# Minibinder design review: a Pseudomonas DUF1353 domain-containing protein

Target, a DUF1353 domain-containing protein from Pseudomonas: MPFRSDLIVKAVNGSPLWDLVRPLFFVTANGRPVTVPAGYRTDLASVPRPVWWLVPRDDEMARRPAVVHDYIYTNLTRKFTKAEADLVFYQALQEEGMHKPLAWLMYSAVRIGGRGNWSA

Starting minibinder: MSLEEARRLIRERREEKRKRSIRDGFRPISEDTYPVRPSEKAKERSRKYHELLIFLIKTGNPELLIEFIRVFFFGQ

Folding the sequences together gives this model.
């Protein structure tokens, strides 16, 4: 299974943000591990921030994929290109159970957007 | 899937998004941890949305397809 752990979060007191209680483990289609560490702070948005004007943030199917994607965008820019990170998001959506046509539309939105948050 | 069912699903999604803004204003007060995963209902809705997308593509109804994209993938 590409997702090797659950996303488990704790509310940040006085904030709309959440902290991961345990690492979130994901393995890409080509076998690359991605580990989002415990303590990573996230807004649990279902899509990366650069596309919030395009895509709704409340899709339960996209929450784990978005955490992985956001982590790559902000912390793994030396290991992944934007194109690779966006493909990881596409894979992760399908692993959550989203059918390819819907996942492709979400993937397309991050491919078009997302450049502003890419830290490399 | 029928045209009426397609219109109903789009209306229901729009109403859910409108209601969501009220609920998102409330934070849990608990120190407990929460697993974040799709519910079985969310998985079933994702399957229905897939069927709706395929239906709109196959029937060639561009007005409904545009509305579907706006409601499901944009903040409209």
């Amino acid at each position: 299974m590409p997702f090797r752990s659950d996303l488990i979060v704790k509310a940040v007191n006085g904030s709309p943000l959440w902290d991961l209680v345990r690492p979130l483990f994901f393995v890409t289609a080509n076998g690359r591990p991605v580990t989002v560490p415990a303590g990573y702070r996230t807004d649990l948005a279902s899509v990366p921030r650069p596309v919030w004007w395009l895509v709704p943030r409340d899709d339960e199917m996209a929450r784990r994929p978005a955490v992985v994607h956001d982590y790559i965008y902000t912390n793994l820019t030396r290991k992944f290109t934007k194109a690779e990170a966006d493909l990881v998001f596409y894979q992760a959506l399908q692993e959550e159970g989203m059918h390819k046509p819907l996942a492709w539309l979400m993937y397309s939105a991050v491919r078009i957007g997302g450049r502003g948050n890419w830290s490399a | 899937m029928s045209l009426e069912e397609a219109r109903r699903l789009i209306r229901e999604r729009r109403e859910e998004k409108r209601k969501r803004s009220i609920r998102d204003g409330f934070r849990p007060i608990s120190e407990d941890t929460y697993p974040v995963r799709p519910s079985e209902k969310a998985k079933e809705r994702s399957r229905k949305y897939h069927e709706l997308l395929i239906f709109l593509i196959k029937t060639g109804n561009p007005e409904l397809l545009i509305e579907f994209i706006r409601v499901f993938f944009f903040g409209q």

All structures and binding changes described here were predicted by computation, not observed in experiments.

## The binder's strands and second helix

Valine in place of Pro28 and isoleucine in place of Ser39 shifted the starting design's predicted binding unfavorably. Pro28, in the first strand, had rested against target Trp18, while Ser39, in a loop, had hydrogen-bonded to target Glu60 through both backbone and side chain. Isoleucine has no hydroxyl to offer, which may have mattered, but the candidate could not be placed reliably on the target. The starting design was retained.

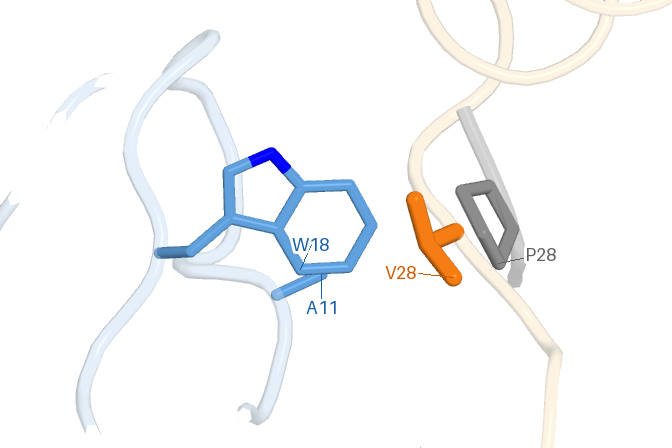
Valine in place of Pro28 near target Ala11 and Trp18, with the old side chain gray, the new one orange and target residues blue. Here and below, any dashes link polar atoms that lie close in one sampled model; only those that persist from model to model count as bonds in the text.

The candidate with histidine in place of Ser46 and glutamate in place of both Arg47 and Tyr49 was predicted to enhance affinity. All three sit in the second helix. Ser46 had met only target Met61; histidine also reached target Met98 and Leu102 and hydrogen-bonded to the backbone of target His99. Glu47 lay against His99 and hydrogen-bonded to it, where arginine had only grazed it, while position 49 stayed at the fringe of target Leu102. Fuller coverage of this patch probably helped, though no substitution was isolated. This became the best design so far.

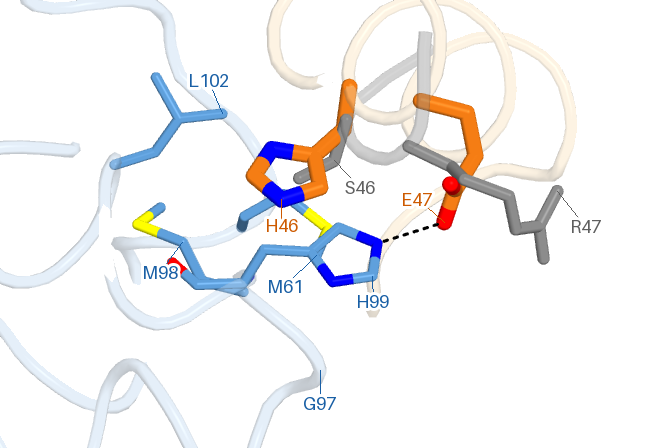
Histidine in place of Ser46 and glutamate in place of Arg47, with target Met61, Met98, His99 and Leu102.

With isoleucine in place of Thr33, glutamate in place of Pro38 and leucine in place of Phe74, modelled binding deteriorated sharply. On the target, Thr33 had contacted Val21, Pro38 had met Glu60 and Met61, and Phe74 had held Leu54. No dependable complex emerged, so repulsion between the new glutamate and target Glu60 is only a possibility.

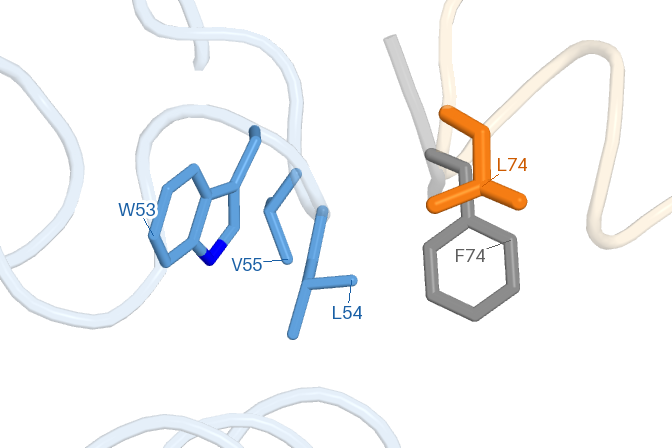
Leucine in place of Phe74, overlaid on the earlier design's pose, with target Trp53, Leu54 and Val55.

The predicted effect of tyrosine in place of His46 and leucine in place of Phe73 was a reduction in binding. Tyrosine stayed against target Met61 and Met98 but lost target Leu102 and the hydrogen bond to target His99. In the third helix, Leu73 also let go of Leu102, which binder Phe72 picked up. Either substitution could have loosened the fit.

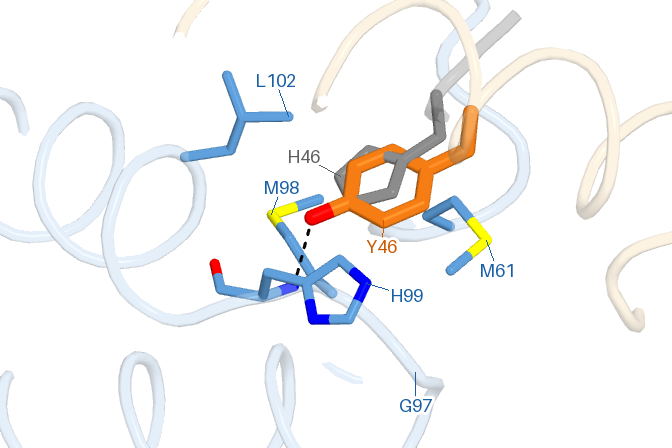
Tyrosine in place of His46, with target Met61, Met98, His99 and Leu102.

Serine in place of Asp32 and arginine in place of Glu49 moved computed binding in an unfavorable direction. Loop position 32 remained marginal, while Arg49 gained a salt bridge to target Asp59 and closer contact with target Leu102. These added contacts did not explain the decline.

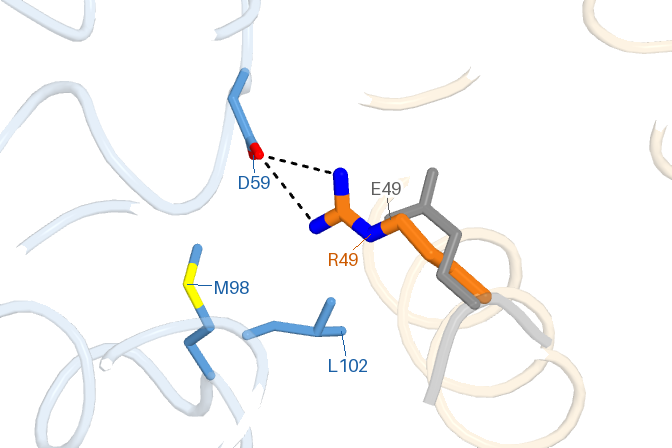
Arginine in place of Glu49, with target Asp59, Met98 and Leu102.

## Target Trp18, the paired strands and flanking contacts

Methionine in place of Phe26 and lysine in place of Pro35 together enhanced predicted affinity. Phe26, in the first strand, had made no lasting contact, whereas the flexible methionine settled against target Trp18. In the second strand, Pro35 had skimmed target Leu7 and Ile8, and lysine formed a salt bridge with target Asp6. Either contact may have helped, as may removing a proline from a strand. Nearby, binder Arg23 reached Trp18 and the backbone of binder Ile22 bonded to target Arg63. Both substitutions were carried forward.

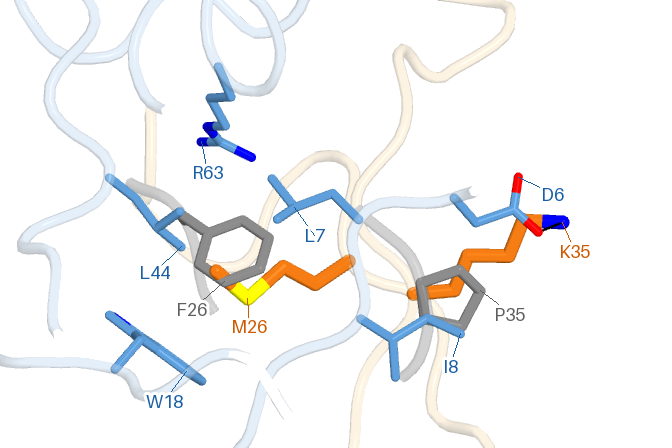
Lysine in place of Pro35 and methionine in place of Phe26, with target Asp6, Leu7, Ile8 and Trp18.

With tyrosine in place of Arg20 and glutamine in place of Arg23, predicted binding persisted essentially unchanged. These loop positions gave up a salt bridge to target Asp58 and contact with target Trp18, respectively, suggesting that neither was essential. The candidate was not adopted.

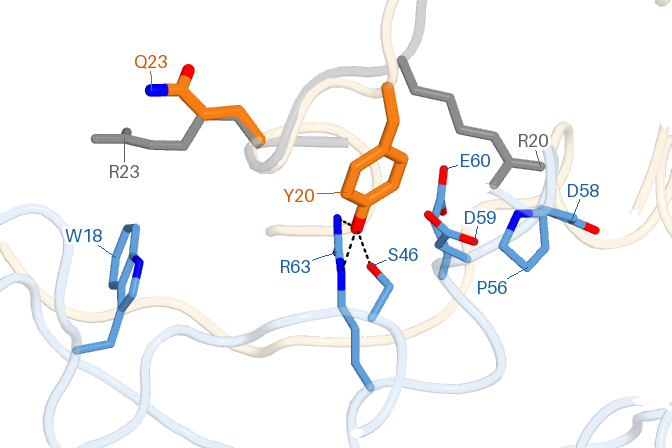
Tyrosine in place of Arg20 and glutamine in place of Arg23, with target Trp18, Asp58 and Arg63.

Judged against the best design so far, tyrosine in place of Asp32 and serine in place of Tyr34 brought a large reduction in modelled binding. Ser34 preserved the backbone pairing with target Val9 but lacked the ring that had leaned on target Trp18, and binder Ile22 and Arg23 lost contacts too. Position 32 stayed peripheral, making the missing ring the likelier cause.

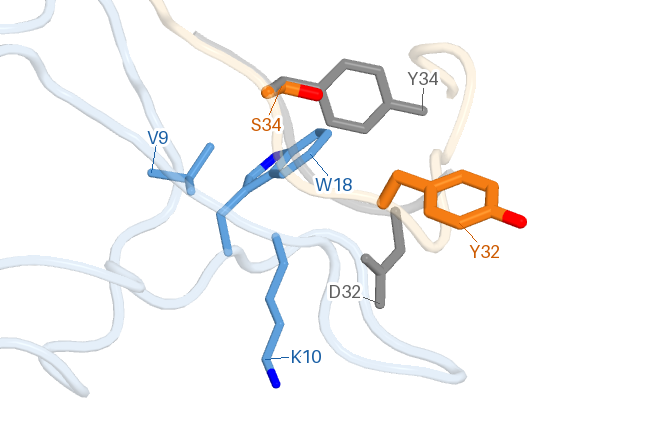
Serine in place of Tyr34 and tyrosine in place of Asp32, with target Val9, Lys10 and Trp18.

Isoleucine in place of Ser21 and proline in place of Glu47 shifted predicted binding very unfavorably. Loop position 21 lost only a faint contact with target Arg63, but position 47 lost its hold on target His99, and the binder moved on the target. Proline cannot donate a backbone hydrogen bond and may have distorted the second helix.

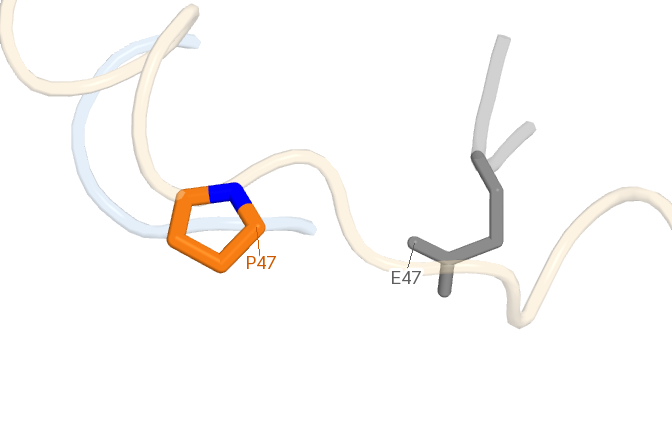
Proline in place of Glu47, with the old binder overlaid on the new pose.

The candidate with arginine in place of Lys17 and asparagine in place of Phe72 was computed to be affinity-neutral. Arg17, in the first helix, gained contact with target Pro56, which position 72 merely brushed both before and after. Both sites appeared peripheral in this design, and neither substitution was kept.

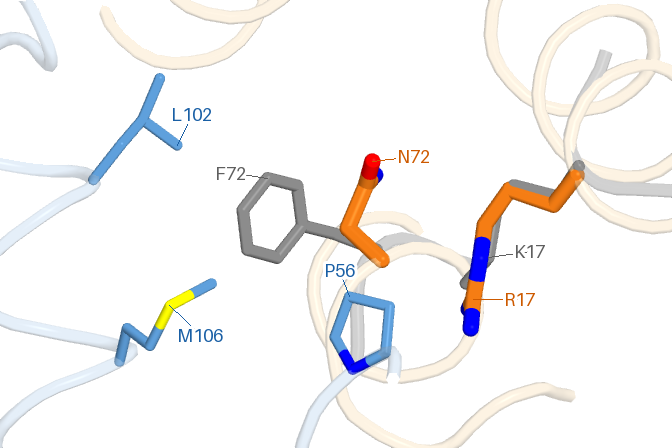
Arginine in place of Lys17 and asparagine in place of Phe72, with target Pro56, Leu102 and Met106.

For leucine in place of Arg23 and phenylalanine in place of Tyr34, expected binding held about level. Leu23 largely withdrew from target Trp18, but Phe34 maintained both the ring contact there and the pairing with target Val9. The tyrosine hydroxyl therefore seemed dispensable. The best design so far stood.

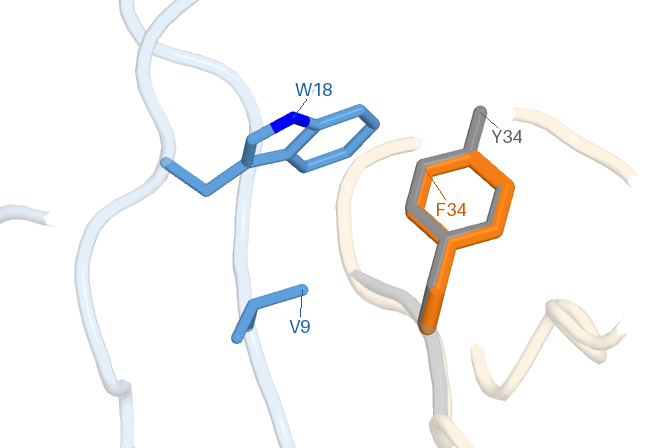
Phenylalanine in place of Tyr34, with target Val9 and Trp18.

The effect of glutamine in place of Ile22 and leucine in place of Asp32 was weaker predicted binding. Binder loop positions 22 and 24 lost their backbone hydrogen bonds to target Arg63, while Leu32, like aspartate, hardly engaged target Val9 and Lys10. A rearranged loop may have cost more than was gained when binder Arg27 met target Pro16 and Trp18.

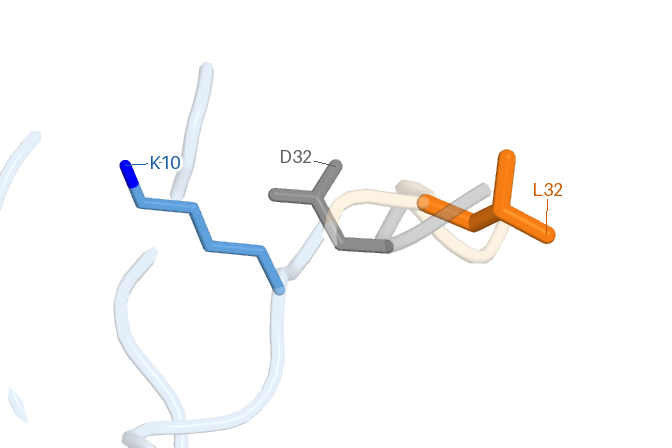
Leucine in place of Asp32, with target Lys10.

Leucine in place of Asp32, histidine in place of Tyr34 and aspartate in place of Glu49 shifted modelled binding unfavorably. Positions 32 and 49 remained at the margins. His34 still paired with target Val9 but no longer lay against target Trp18, suggesting that a smaller, more polar ring suited that indole less well.

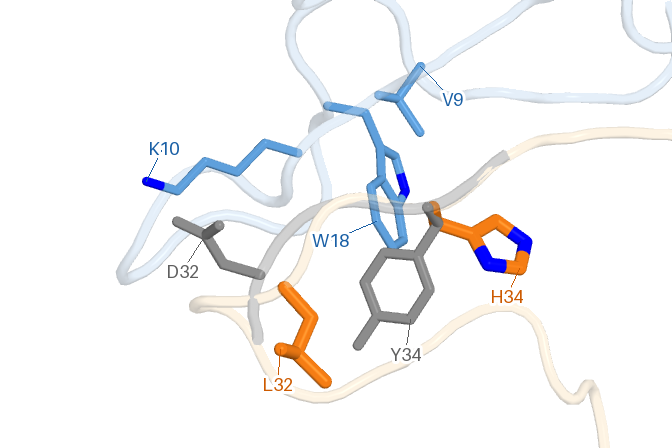
Histidine in place of Tyr34 and leucine in place of Asp32, with target Val9, Lys10 and Trp18.

## The loops beside the second strand, and the helical face

The candidate with tryptophan in place of Tyr34 and tyrosine in place of both Pro38 and Glu47 was predicted to reduce affinity greatly. Trp34 retained the contacts with target Val9 and Trp18. Tyr38 kept target Met61 and Glu96, adding contact with target Glu60 and a hydrogen bond to the Glu96 backbone, while Tyr47 nearly lost target His99. The contacts did not account for so large a drop; losing proline's stiffness in the loop before the second helix might.

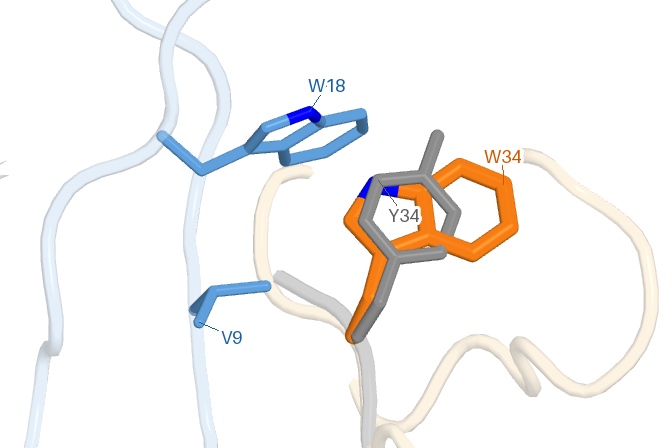
Tryptophan in place of Tyr34, with target Val9 and Trp18.

With valine in place of Pro38, proline in place of Glu47 and histidine in place of Phe74, computed binding deteriorated severely. Val38 held target Met61 but not Glu96, Pro47 forfeited the hydrogen bond to target His99, and His74 came away from target Trp53 and Leu54. Every edited site lost something, so none could be singled out.

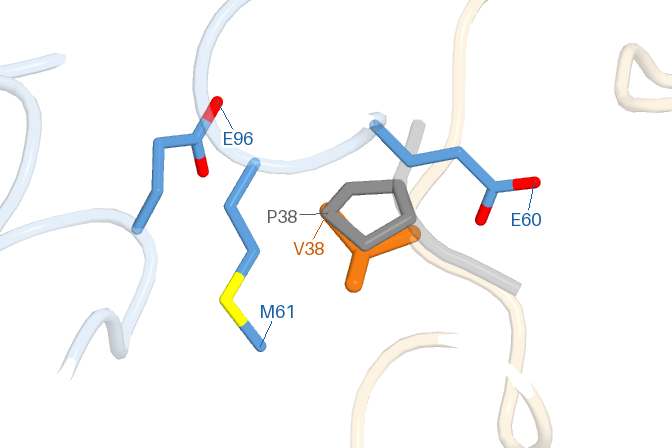
Valine in place of Pro38, with target Glu60, Met61 and Glu96.

The predicted effect of tyrosine in place of Arg23, asparagine in place of Asp32 and phenylalanine in place of Arg70 was an improvement in binding. Tyr23 maintained contact with target Trp18. Position 32, previously marginal, formed a backbone hydrogen bond with target Ala11, plausibly extending the strand pairing. Position 70 stayed off the target, but its third-helix neighbors adjusted: Phe72 gained target Leu105 and Met106, and Phe73 gained target Ala109 while losing its backbone bond to target Val55. Credit could not be divided, and all three substitutions were carried forward.

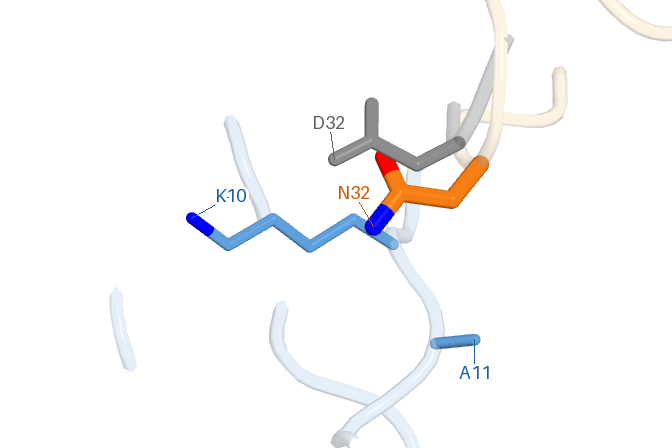
Asparagine in place of Asp32, with target Lys10 and Ala11.

## The surface around target Val9, Leu44 and Arg63

Tryptophan in place of Met26, tyrosine in place of Lys35 and methionine in place of Phe72 shifted expected binding unfavorably. Trp26 added target Val9 to the existing contacts with target Trp18 and Leu44. However, Tyr35 exchanged the salt bridge to target Asp6 for a hydrogen bond, and Met72 mostly left the hydrophobic patch of target Leu102, Leu105 and Met106. Either loss may have outweighed the gain.

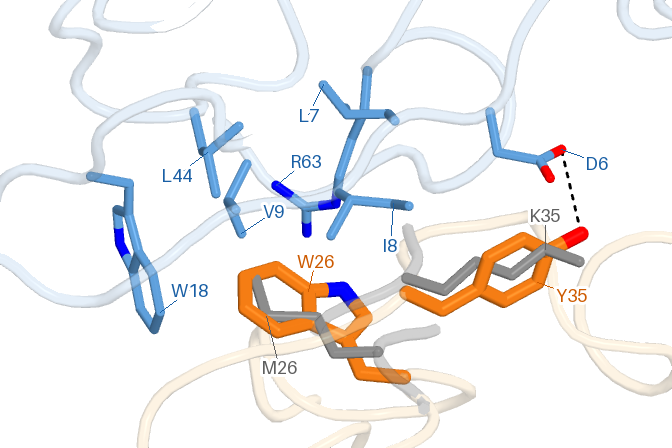
Tryptophan in place of Met26 and tyrosine in place of Lys35, with target Asp6, Val9, Trp18 and Leu44.

Tyrosine in place of Met26, threonine in place of Glu47 and valine in place of Phe74 were together predicted to be affinity-neutral. Tyr26 kept target Trp18 and Leu44 and reached target Arg63, while Thr47 scarcely met target His99 and Val74 left target Leu54. Either the changes offset one another or the lost contacts mattered little. The candidate was set aside.

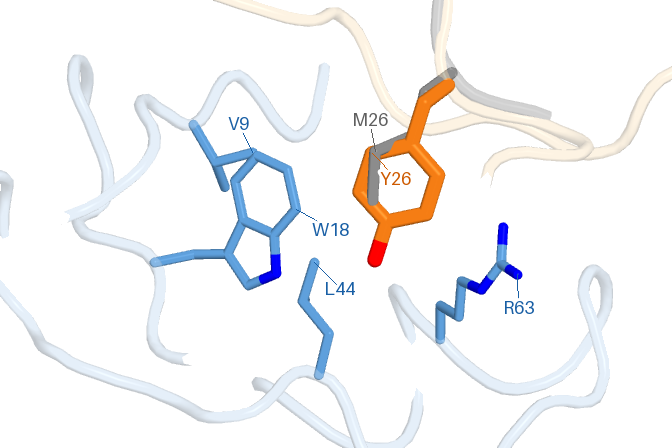
Tyrosine in place of Met26, with target Val9, Trp18, Leu44 and Arg63.

With isoleucine in place of Val36 and tyrosine in place of His50, modelled binding stayed about the same. Ile36, strand-favoring like valine, preserved the pairing with target Leu7 and contact with target Arg63, and added target Val9. Tyr50 covered target His99 and Pro101 as histidine had. Both appeared tolerated, but neither was kept.

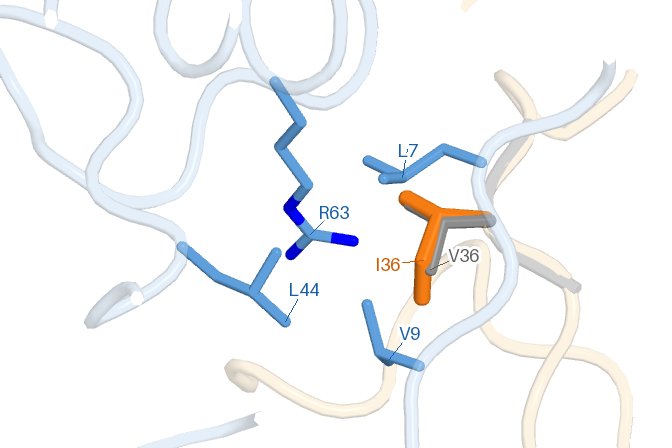
Isoleucine in place of Val36, with target Leu7, Val9, Leu44 and Arg63.

## The whole interface

The best design overall carried Tyr23, Met26, Asn32, Lys35, His46, Glu47, Glu49 and Phe70. It was predicted to bind far better than the start, with a confidently modelled interface.

Final minibinder: MSLEEARRLIRERREEKRKRSIYDGMRPISENTYKVRPSEKAKERHEKEHELLIFLIKTGNPELLIEFIFVFFFGQ

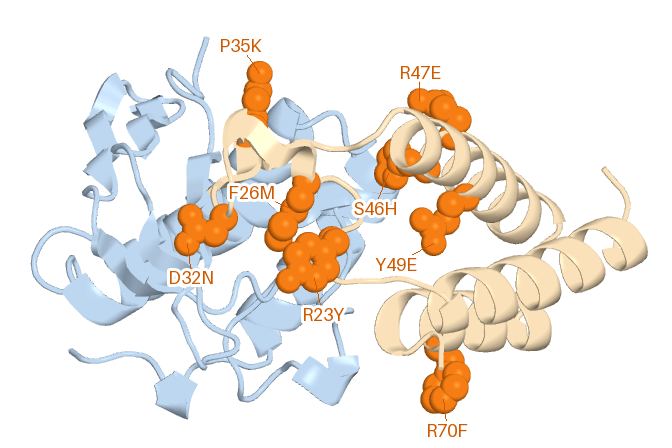
The final complex, with the target pale blue, the binder pale orange and side chains that differ from the start as orange spheres.

The predictions favored a binder whose backbone at positions 32, 34 and 36 paired with target Ala11, Val9 and Leu7. Around that pairing they favored asparagine at 32, tyrosine or phenylalanine at 34 and methionine or perhaps tyrosine at 26 against target Trp18, lysine at 35 opposite target Asp6, and valine or isoleucine at 36. Further along, they favored binder Pro38 and Ser39 beside target Glu60 and Met61, histidine at 46 spanning target Met61, Met98, His99 and Leu102, and phenylalanines at 72 and 73 on the hydrophobic surface around target Leu105. The side-chain contacts of binder positions 20, 23, 47 and 74 looked more negotiable.

The predictions disfavored candidates that replaced Pro38, put proline at 47, put serine or histidine at 34, or removed the positive charge at 35, although each of these was tested only alongside other substitutions. Additional contacts alone did not reliably improve predicted binding.